Designing a small binder for a Burkholderia acyl-CoA thioesterase

How does a small protein hold on to a surface that is part exposed backbone, part grease and part charge? This site on an acyl-CoA thioesterase from Burkholderia has all three: a strand edge with hydrogen bonds to offer, hydrophobic side chains beside it, and acidic and basic residues close together. Every structure and binding effect described here comes from a prediction model, not a laboratory experiment.

The target sequence is: MSFETYHGVVYPAQTDAMGHMTVQYYVAAFDQAMWHLVARLGYNPKWRDERHEGWADVRYEIDFRSELRTGDLFSVVSKVVDAGRSSLKSLHRLVGPDGTVVAELAMTSVYFHLVDRKSIPIPDTIRERVLKASGSNAE

The starting binder, 76 residues long, is: MNKFYMIMFNLEALEEGADDPEFREIMKEEFEEAVEEAKKRGLLENPEEELEIFRRFSEEWYEMFKETYEKVKAEQ

In silico complex, binder last:
């Protein structure tokens, strides 16, 4: 199951001299999308302070395929592709005006106790949504 | 913008989990997958520069990733 996790428009301040959105803003859109994805899966950002639990984004694999220009509307579509005990693999597609996938991110994240500095199991409530979203439902 | 491809590891995250055995195993697997993907794309030419980035950060991570790299390279 895929989610629309971000919507944006290319501003002039986000472009180079040729009017093309620079790499850092592709990455910023993906980062926004990841926060929205884990929230849709039931992660509460307040848990960082209340429970000392959060996500460590450890590996990014990015294909940049085509340009976005000033004024282009874009969106990010995200999905879970795999999960381990504490790890989450997600795929994010940046979609341009014509439905073209202009960039794609494969990300690995680890659920983490921020004080103990240890990986910890993805909470059961989140795991249930992860399994349903990935199309893997053993129950 | 020209098409291009990149794989990045988050060094801050590596430091956060450096002492956790499960996290270290996850990172070993992630690095192995990254080396395999680079090999498939014909990008695995001279890894010493990339491995040195890990050494500047942590000798322990450098040794682990070097072992993983050599294993994947040997499997051809």
């Amino acid at each position: 199951m895929s989610f629309e996790t971000y919507h944006g428009v290319v501003y002039p301040a986000q472009t180079d001299a040729m009017g093309h959105m620079t790499v850092q803003y592709y990455v910023a859109a993906f980062d926004q999308a990841m926060w929205h994805l884990v929230a849709r899966l039931g992660y509460n950002p307040k848990w960082r302070d209340e429970r000392h639990e959060g996500w460590a984004d450890v590996r990014y694999e990015i294909d940049f395929r085509s340009e976005l220009r000033t004024g282009d509307l874009f969106s990010v579509v995200s999905k879970v592709v795999d999960a381990g005990r504490s790890s989450l693999k997600s795929l994010h597609r940046l979609v341009g005006p014509d439905g073209t996938v202009v960039a794609e991110l494969a990300m690995t994240s680890v659920y983490f106790h921020l004080v103990d500095r240890k990986s910890i199991p993805i909470p059961d409530t989140i795991r249930e949504r992860v399994l349903k979203a990935s199309g893997s439902n053993a129950e | 913008m020209n098409k291009f491809y990149m794989i990045m590891f988050n060094l801050e995250a590596l430091e956060e989990g450096a002492d956790d055995p499960e996290f270290r195993e996850i990172m070993k697997e992630e690095f192995e997958e990254a080396v395999e993907e680079a090999k498939k794309r014909g990008l695995l030419e001279n890894p010493e520069e990339e491995l040195e980035i890990f050494r500047r950060f942590s000798e322990e991570w450098y040794e682990m990733f070097k072992e993983t790299y050599e294993k994947v390279k040997a499997e051809q």

The binder's strand pairs with the target's backbone from Val58 to Phe64, while its first two helices and their connecting loop cover the neighboring surface. Each design adds binder mutations to the best design so far.

Would Ala13 to Ser, Ile26 to Asn, Glu30 to Lys and Glu33 to Asp hurt binding? Ala13 and Ile26 touch the target's Val58 and Val110, respectively, and both glutamates, on the second helix, form salt bridges with its Arg59 and Lys89. Yes, they are predicted to hurt badly, and no reliable bound structure emerges. Making hydrophobic contacts polar while placing lysine beside positive charges probably costs too much.

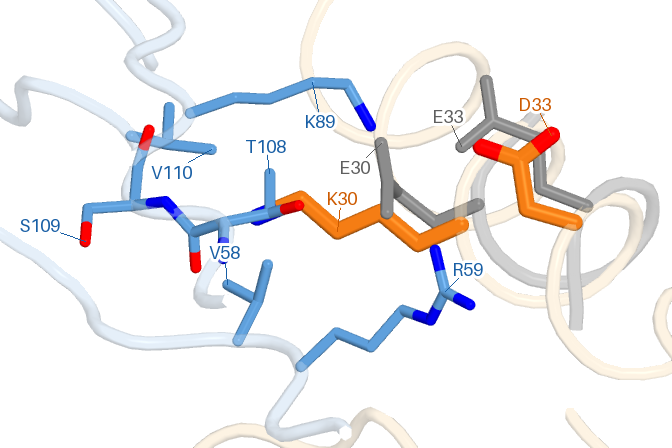
Glu30 to Lys and Glu33 to Asp, overlaid on the earlier pose, with old side chains gray, new ones orange and target residues, including Arg59 and Lys89, blue. Only one of the repeated predictions is pictured each time, with dashes for its possible hydrogen bonds; the text goes by what most predictions agree on, which may be fewer bonds.

Is the target predicted to be bound less tightly after Met8 to Ile and Glu30 to Thr? Met8, on the strand, pairs with and rests against target Tyr60, while Glu30 supplements its salt bridges with a hydrogen bond to target Thr108. Yes, the predicted hold is weaker. Ile8 keeps the same contacts, and Thr30 hydrogen-bonds to target Arg59 and Thr108. The salt bridges go, but neither mutation can be blamed alone.

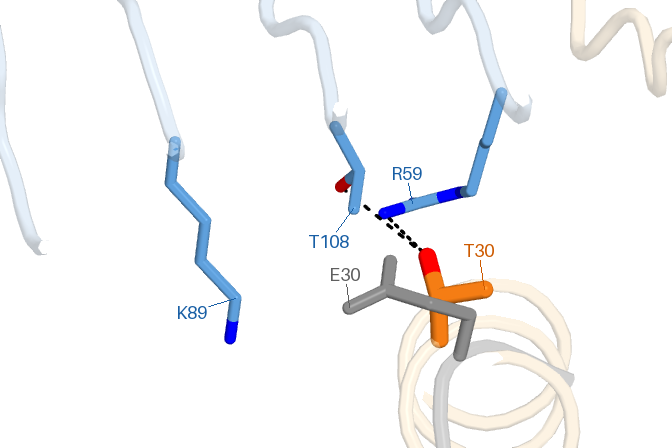
Glu30 to Thr beside target Arg59, Lys89 and Thr108.

Is a design with Ile7 to Tyr and Glu30 to Leu predicted to bind more strongly? Ile7 lies against target Glu61, and Glu30 pairs with target Arg59 and Lys89. No, it is predicted to bind more weakly. Tyr7 only grazes the target, and Leu30 retains just the contact with target Thr108. Both may be poor matches for this polar patch.

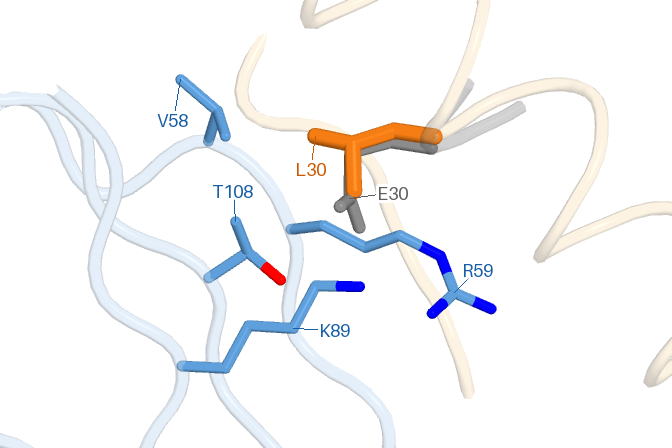
Glu30 to Leu near target Arg59, Lys89 and Thr108.

Are Met8 to Trp, Glu30 to Arg, Glu33 to Arg and Ala34 to Leu bad news for binding? Met8 meets target Tyr60, the glutamates pair with target Arg59 and Lys89, and Ala34 hardly reaches that arginine. Yes, the prediction is very bad news, with no convincing placement of the binder. Charge repulsion is a plausible cause, perhaps compounded by bulk.

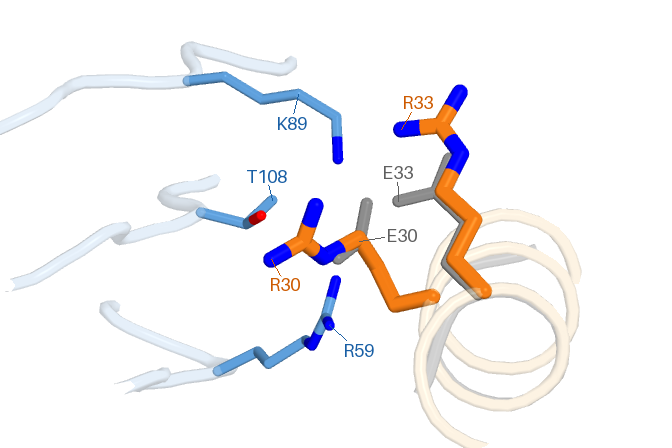
Glu30 to Arg and Glu33 to Arg, overlaid on the earlier pose near target Arg59 and Lys89.

What consequence do Phe4 to Met, Glu16 to Ala, Ala34 to Ser and Lys66 to Leu have? Phe4 sits against the target's Val23 and Phe64, Glu16 touches its Phe112, Ala34 skims its Arg59, and Lys66 has no steady partner. Predicted binding becomes stronger, and all four mutations carry forward. Met4 and Ala16 preserve the old contacts, while Ser34 adds a hydrogen bond to target Arg59. That hydroxyl may explain the gain, though its effect is not isolated.

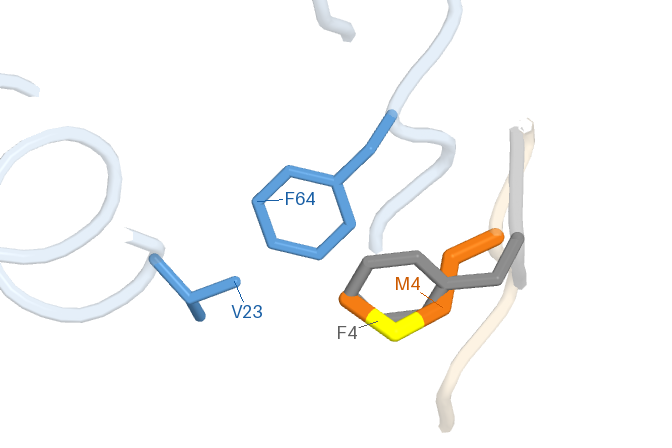
Phe4 to Met beside target Val23 and Phe64.

What do Glu33 to Asn and Glu37 to Phe do to binding? Both glutamates sit near the target's like-charged Glu61, but Glu33 also touches its Arg59 and pairs with its Lys89. They weaken binding in the model. Asn33 loses the salt bridge, and Phe37 settles against target Glu61, which loses contact with binder Tyr5 and Ile7. These losses seem to outweigh any relief from repulsion.

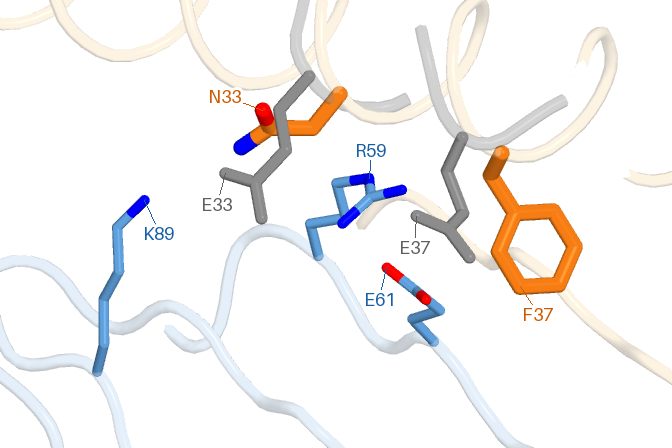
Glu33 to Asn and Glu37 to Phe near target Arg59, Glu61 and Lys89.

Would Asp20 to Tyr and Phe23 to Met hurt how the binder sticks? Asp20, in a loop, hydrogen-bonds to target Ser119, and Phe23, on the second helix, covers target Val58, Val110 and Phe112. Yes, the predicted damage is large, leaving no dependable pose. Tyrosine probably cannot reproduce aspartate's short-range bonds, and methionine lacks a broad ring to cover the hydrophobic patch.

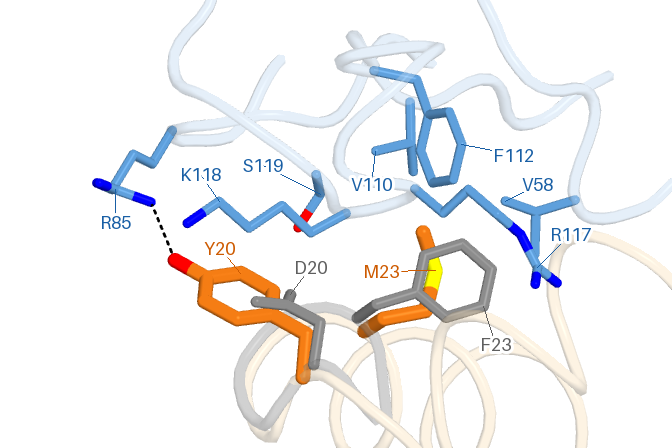
Phe23 to Met and Asp20 to Tyr near target Val58, Val110, Phe112 and Ser119.

Will the predicted grip loosen after Lys3 to Ile, Phe9 to Val, Glu22 to His and Glu37 to Arg? Lys3 touches the target's Arg65, Phe9 lies on its Arg59, and Glu37 neighbors its Glu61. Glu22 pairs with target Arg85 and hydrogen-bonds to target Ser86 and Ser119. Yes, computed binding is far weaker. Ile3 gains a backbone bond and Arg37 a salt bridge, but Val9 leaves the arginine and His22 loses the polar bonds, which probably matters more.

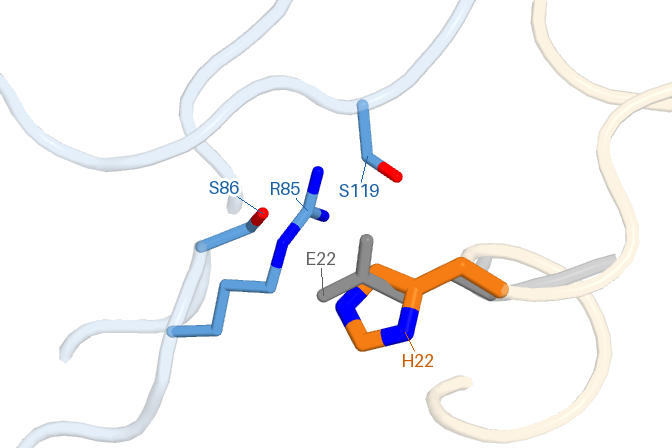
Glu22 to His beside target Arg85, Ser86 and Ser119.

Is a design with Phe9 to Gln and Glu15 to Ala predicted to bind more strongly? Phe9 rests on target Arg59, and Glu15, on the first helix, bonds to target Arg117 through its backbone. No, it is expected to bind more weakly. Ala15 keeps that bond, but Gln9 finds no lasting contact, suggesting that a flat ring against arginine is useful.

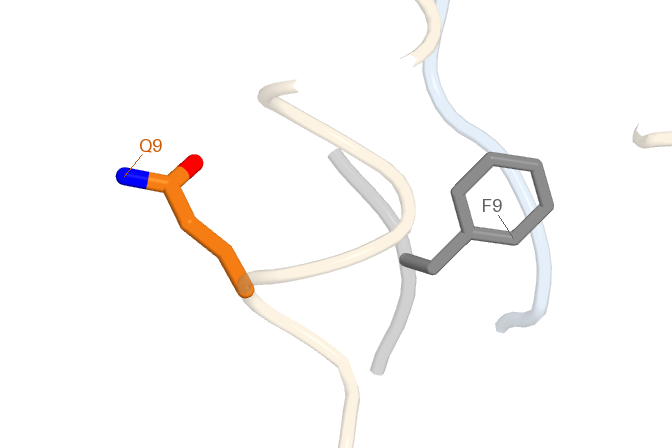
Phe9 to Gln, with the old binder overlaid on the new pose and no target residue close enough to draw.

Are Ile7 to Thr and Glu33 to His bad news? Ile7 touches the target's Glu61, while Glu33 meets its Arg59 and Lys89. No, the prediction is neither good nor bad, and the mutations are not kept. Thr7 hydrogen-bonds to target Arg59 and the backbone of target Tyr60. That may offset losing the salt bridge at position 33 and binder Ser34's hydrogen bond.

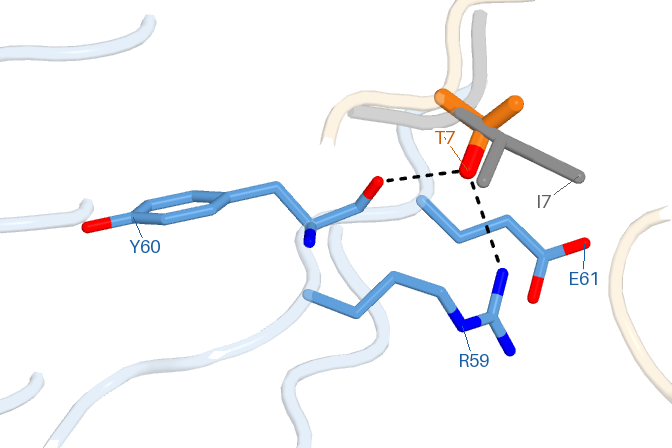
Ile7 to Thr beside target Arg59, Tyr60 and Glu61.

What follows from Glu15 to Asp and Glu30 to Thr? Glu15 holds the target's Arg117 only through backbone, and Glu30 forms salt bridges with its Arg59 and Lys89. Modelled binding becomes stronger, making this the best design so far. Asp15 adds a salt bridge to target Arg117, while Thr30 rests against target Arg59 and Thr108. The shorter acid may position its charge better. Thr30 also appears in an earlier, weaker design, so its companions evidently matter.

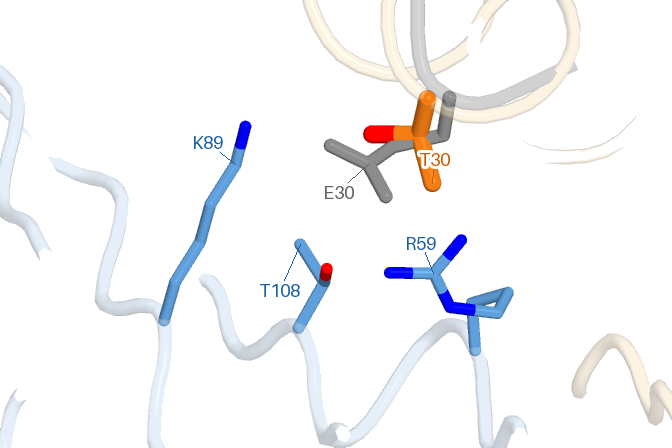
Glu30 to Thr among target Arg59, Lys89 and Thr108.

What do Met1 to Phe, Ile7 to Asn, Glu22 to Arg and Glu33 to Pro do to binding? Here Met1 touches the target's Glu67 and Ile7 its Arg59, while the glutamates pair with its Arg85 and Lys89. They sharply weaken predicted binding, and the model finds no trustworthy pose. Arg22 likely repels target Arg85, and proline may disrupt the second helix.

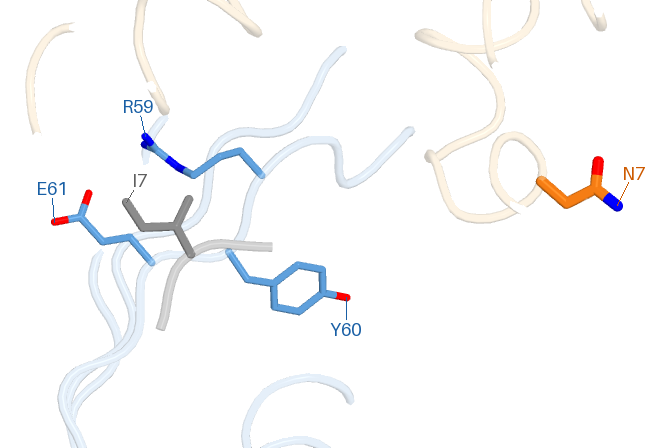
Ile7 to Asn, overlaid on the earlier pose near target Arg59, Tyr60 and Glu61.

Would Glu37 to Ser and Glu60 to Asp hurt binding? Glu37 sits close to target Glu61, while Glu60, on the binder's fourth helix, makes no steady contact. No, they are actually predicted to help, and both are kept. Ser37 only brushes the target, and Asp60 still has no partner there. Removing a repulsion between negative charges is the likeliest benefit.

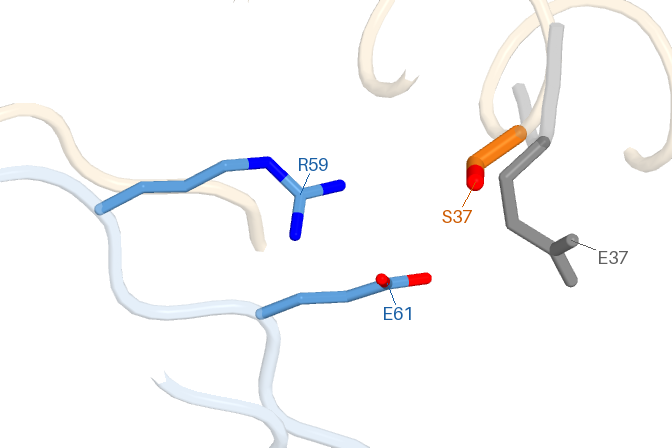
Glu37 to Ser near target Arg59 and Glu61.

Is the target expected to be held less tightly after Lys3 to Glu, Phe9 to Val, Phe23 to Arg and Arg41 to Lys? Lys3 now makes little contact, Phe9 lies on the target's Arg59, Phe23 covers its hydrophobic patch, and Arg41 pairs with its Asp63. Yes, far less tightly in the prediction, which gives no reliable complex. Burying a charge at position 23 is a likely culprit, though not the only candidate.

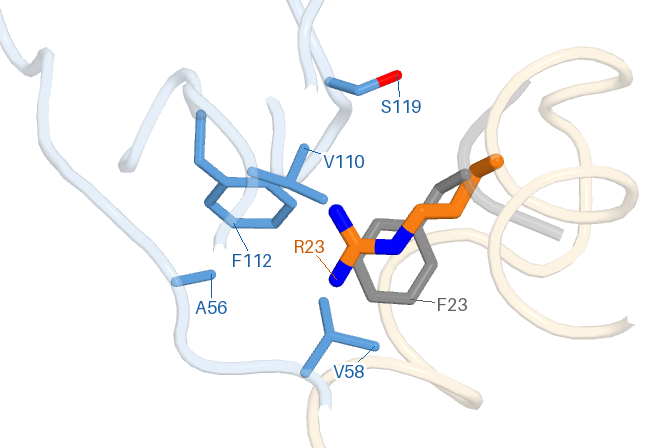
Phe23 to Arg near target Val58, Val110 and Phe112.

Is a design with Met27 to Ala and Arg41 to Lys predicted to bind more strongly? On the second helix, Met27 touches target Val58 and Arg41 forms a salt bridge with target Asp63. No, predicted binding is weaker. Ala27 loses contact, Lys41 scarcely reaches its partner, and binder Met1 loses its hydrophobic contacts. The shorter side chains may leave gaps.

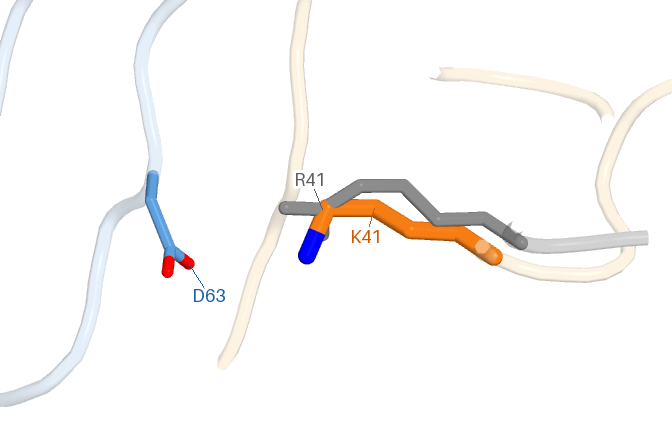
Arg41 to Lys near target Asp63.

Do Lys3 to Leu and Phe9 to Leu spell trouble? Lys3 skims the target's Phe64 and Arg65, and Phe9 leans on its Arg59. Yes, serious trouble, according to the model. Leu3 touches target Arg65 and Leu9 still meets target Arg59, but binder Met1 loses some packing and its backbone hydrogen bond. The contacts do not fully explain so large a drop.

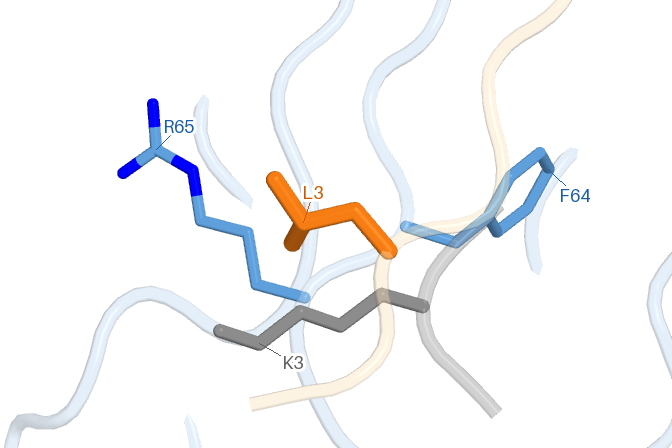
Lys3 to Leu beside target Phe64 and Arg65.

What consequence do Met8 to Ile and Arg41 to Lys have? Met8 lies against target Tyr60, and Arg41 pairs with target Asp63. Essentially none is predicted, and the best design so far stays. Ile8 keeps the packing and backbone bond, and this time Lys41 keeps the salt bridge. That tolerance points toward Met27 to Ala as the costlier half of the earlier pair.

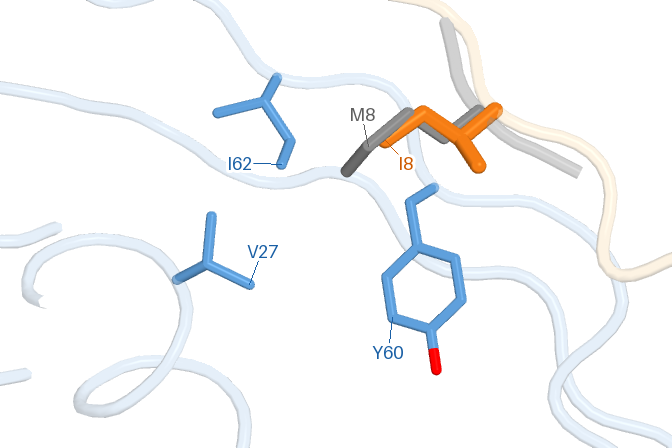
Met8 to Ile among target Val27, Tyr60 and Ile62.

What do Met1 to Ile and Glu22 to Asp do to binding? Met1 nestles against the target's Val23, Tyr26 and Phe64 and makes a backbone bond to its Glu67. Glu22 engages target Arg85, Ser86 and Ser119. They greatly weaken computed binding. Ile1 keeps the packing but loses the backbone bond, and Asp22 keeps the salt bridge but loses both serine bonds. Reach may therefore matter alongside charge, although either mutation could contribute.

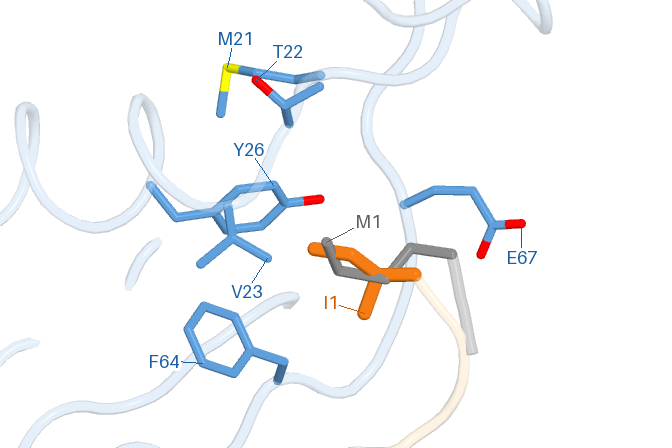
Met1 to Ile near target Val23, Tyr26, Phe64 and Glu67.

The best design overall combines Phe4 to Met, Glu15 to Asp, Glu16 to Ala, Glu30 to Thr, Ala34 to Ser, Glu37 to Ser, Glu60 to Asp and Lys66 to Leu. It is predicted to bind far better than the start, with a confidently modelled interface.

Its sequence is: MNKMYMIMFNLEALDAGADDPEFREIMKETFEESVESAKKRGLLENPEEELEIFRRFSEDWYEMFLETYEKVKAEQ

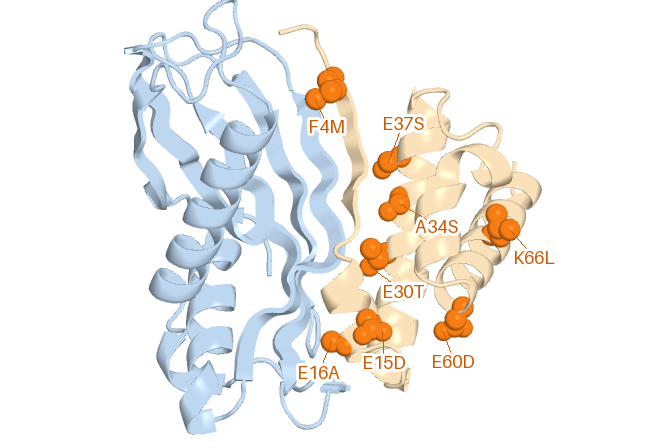
The final complex, with the target pale blue, the binder pale orange and side chains that differ from the start as orange spheres.

What does this target want? The predictions favor backbone pairing from binder positions 4, 6, 8 and 10 to target Phe64, Ile62, Tyr60 and Val58, with methionine at position 1 and hydrophobic side chains at 4, 6 and 8. They favor keeping binder Phe9 against target Arg59, and binder Phe23, Ile26 and Met27 over the target's patch of Val58, Val110 and Phe112.

Around that core, they favor well-placed charges: binder Asp15, Asp20, Glu22, Glu33 and Arg41 facing target Arg117, Ser119, Arg85, Lys89 and Asp63, respectively. Small polar side chains suit binder positions 30, 34 and 37, near the target's oppositely charged Arg59 and Glu61. Because the mutations come in groups, these preferences remain inferences. Still, the predictions argue against positive charges at binder positions 22, 23 and 30, an acid at 37, shortening Glu22 or Met27, and giving up the rings at 9 and 23.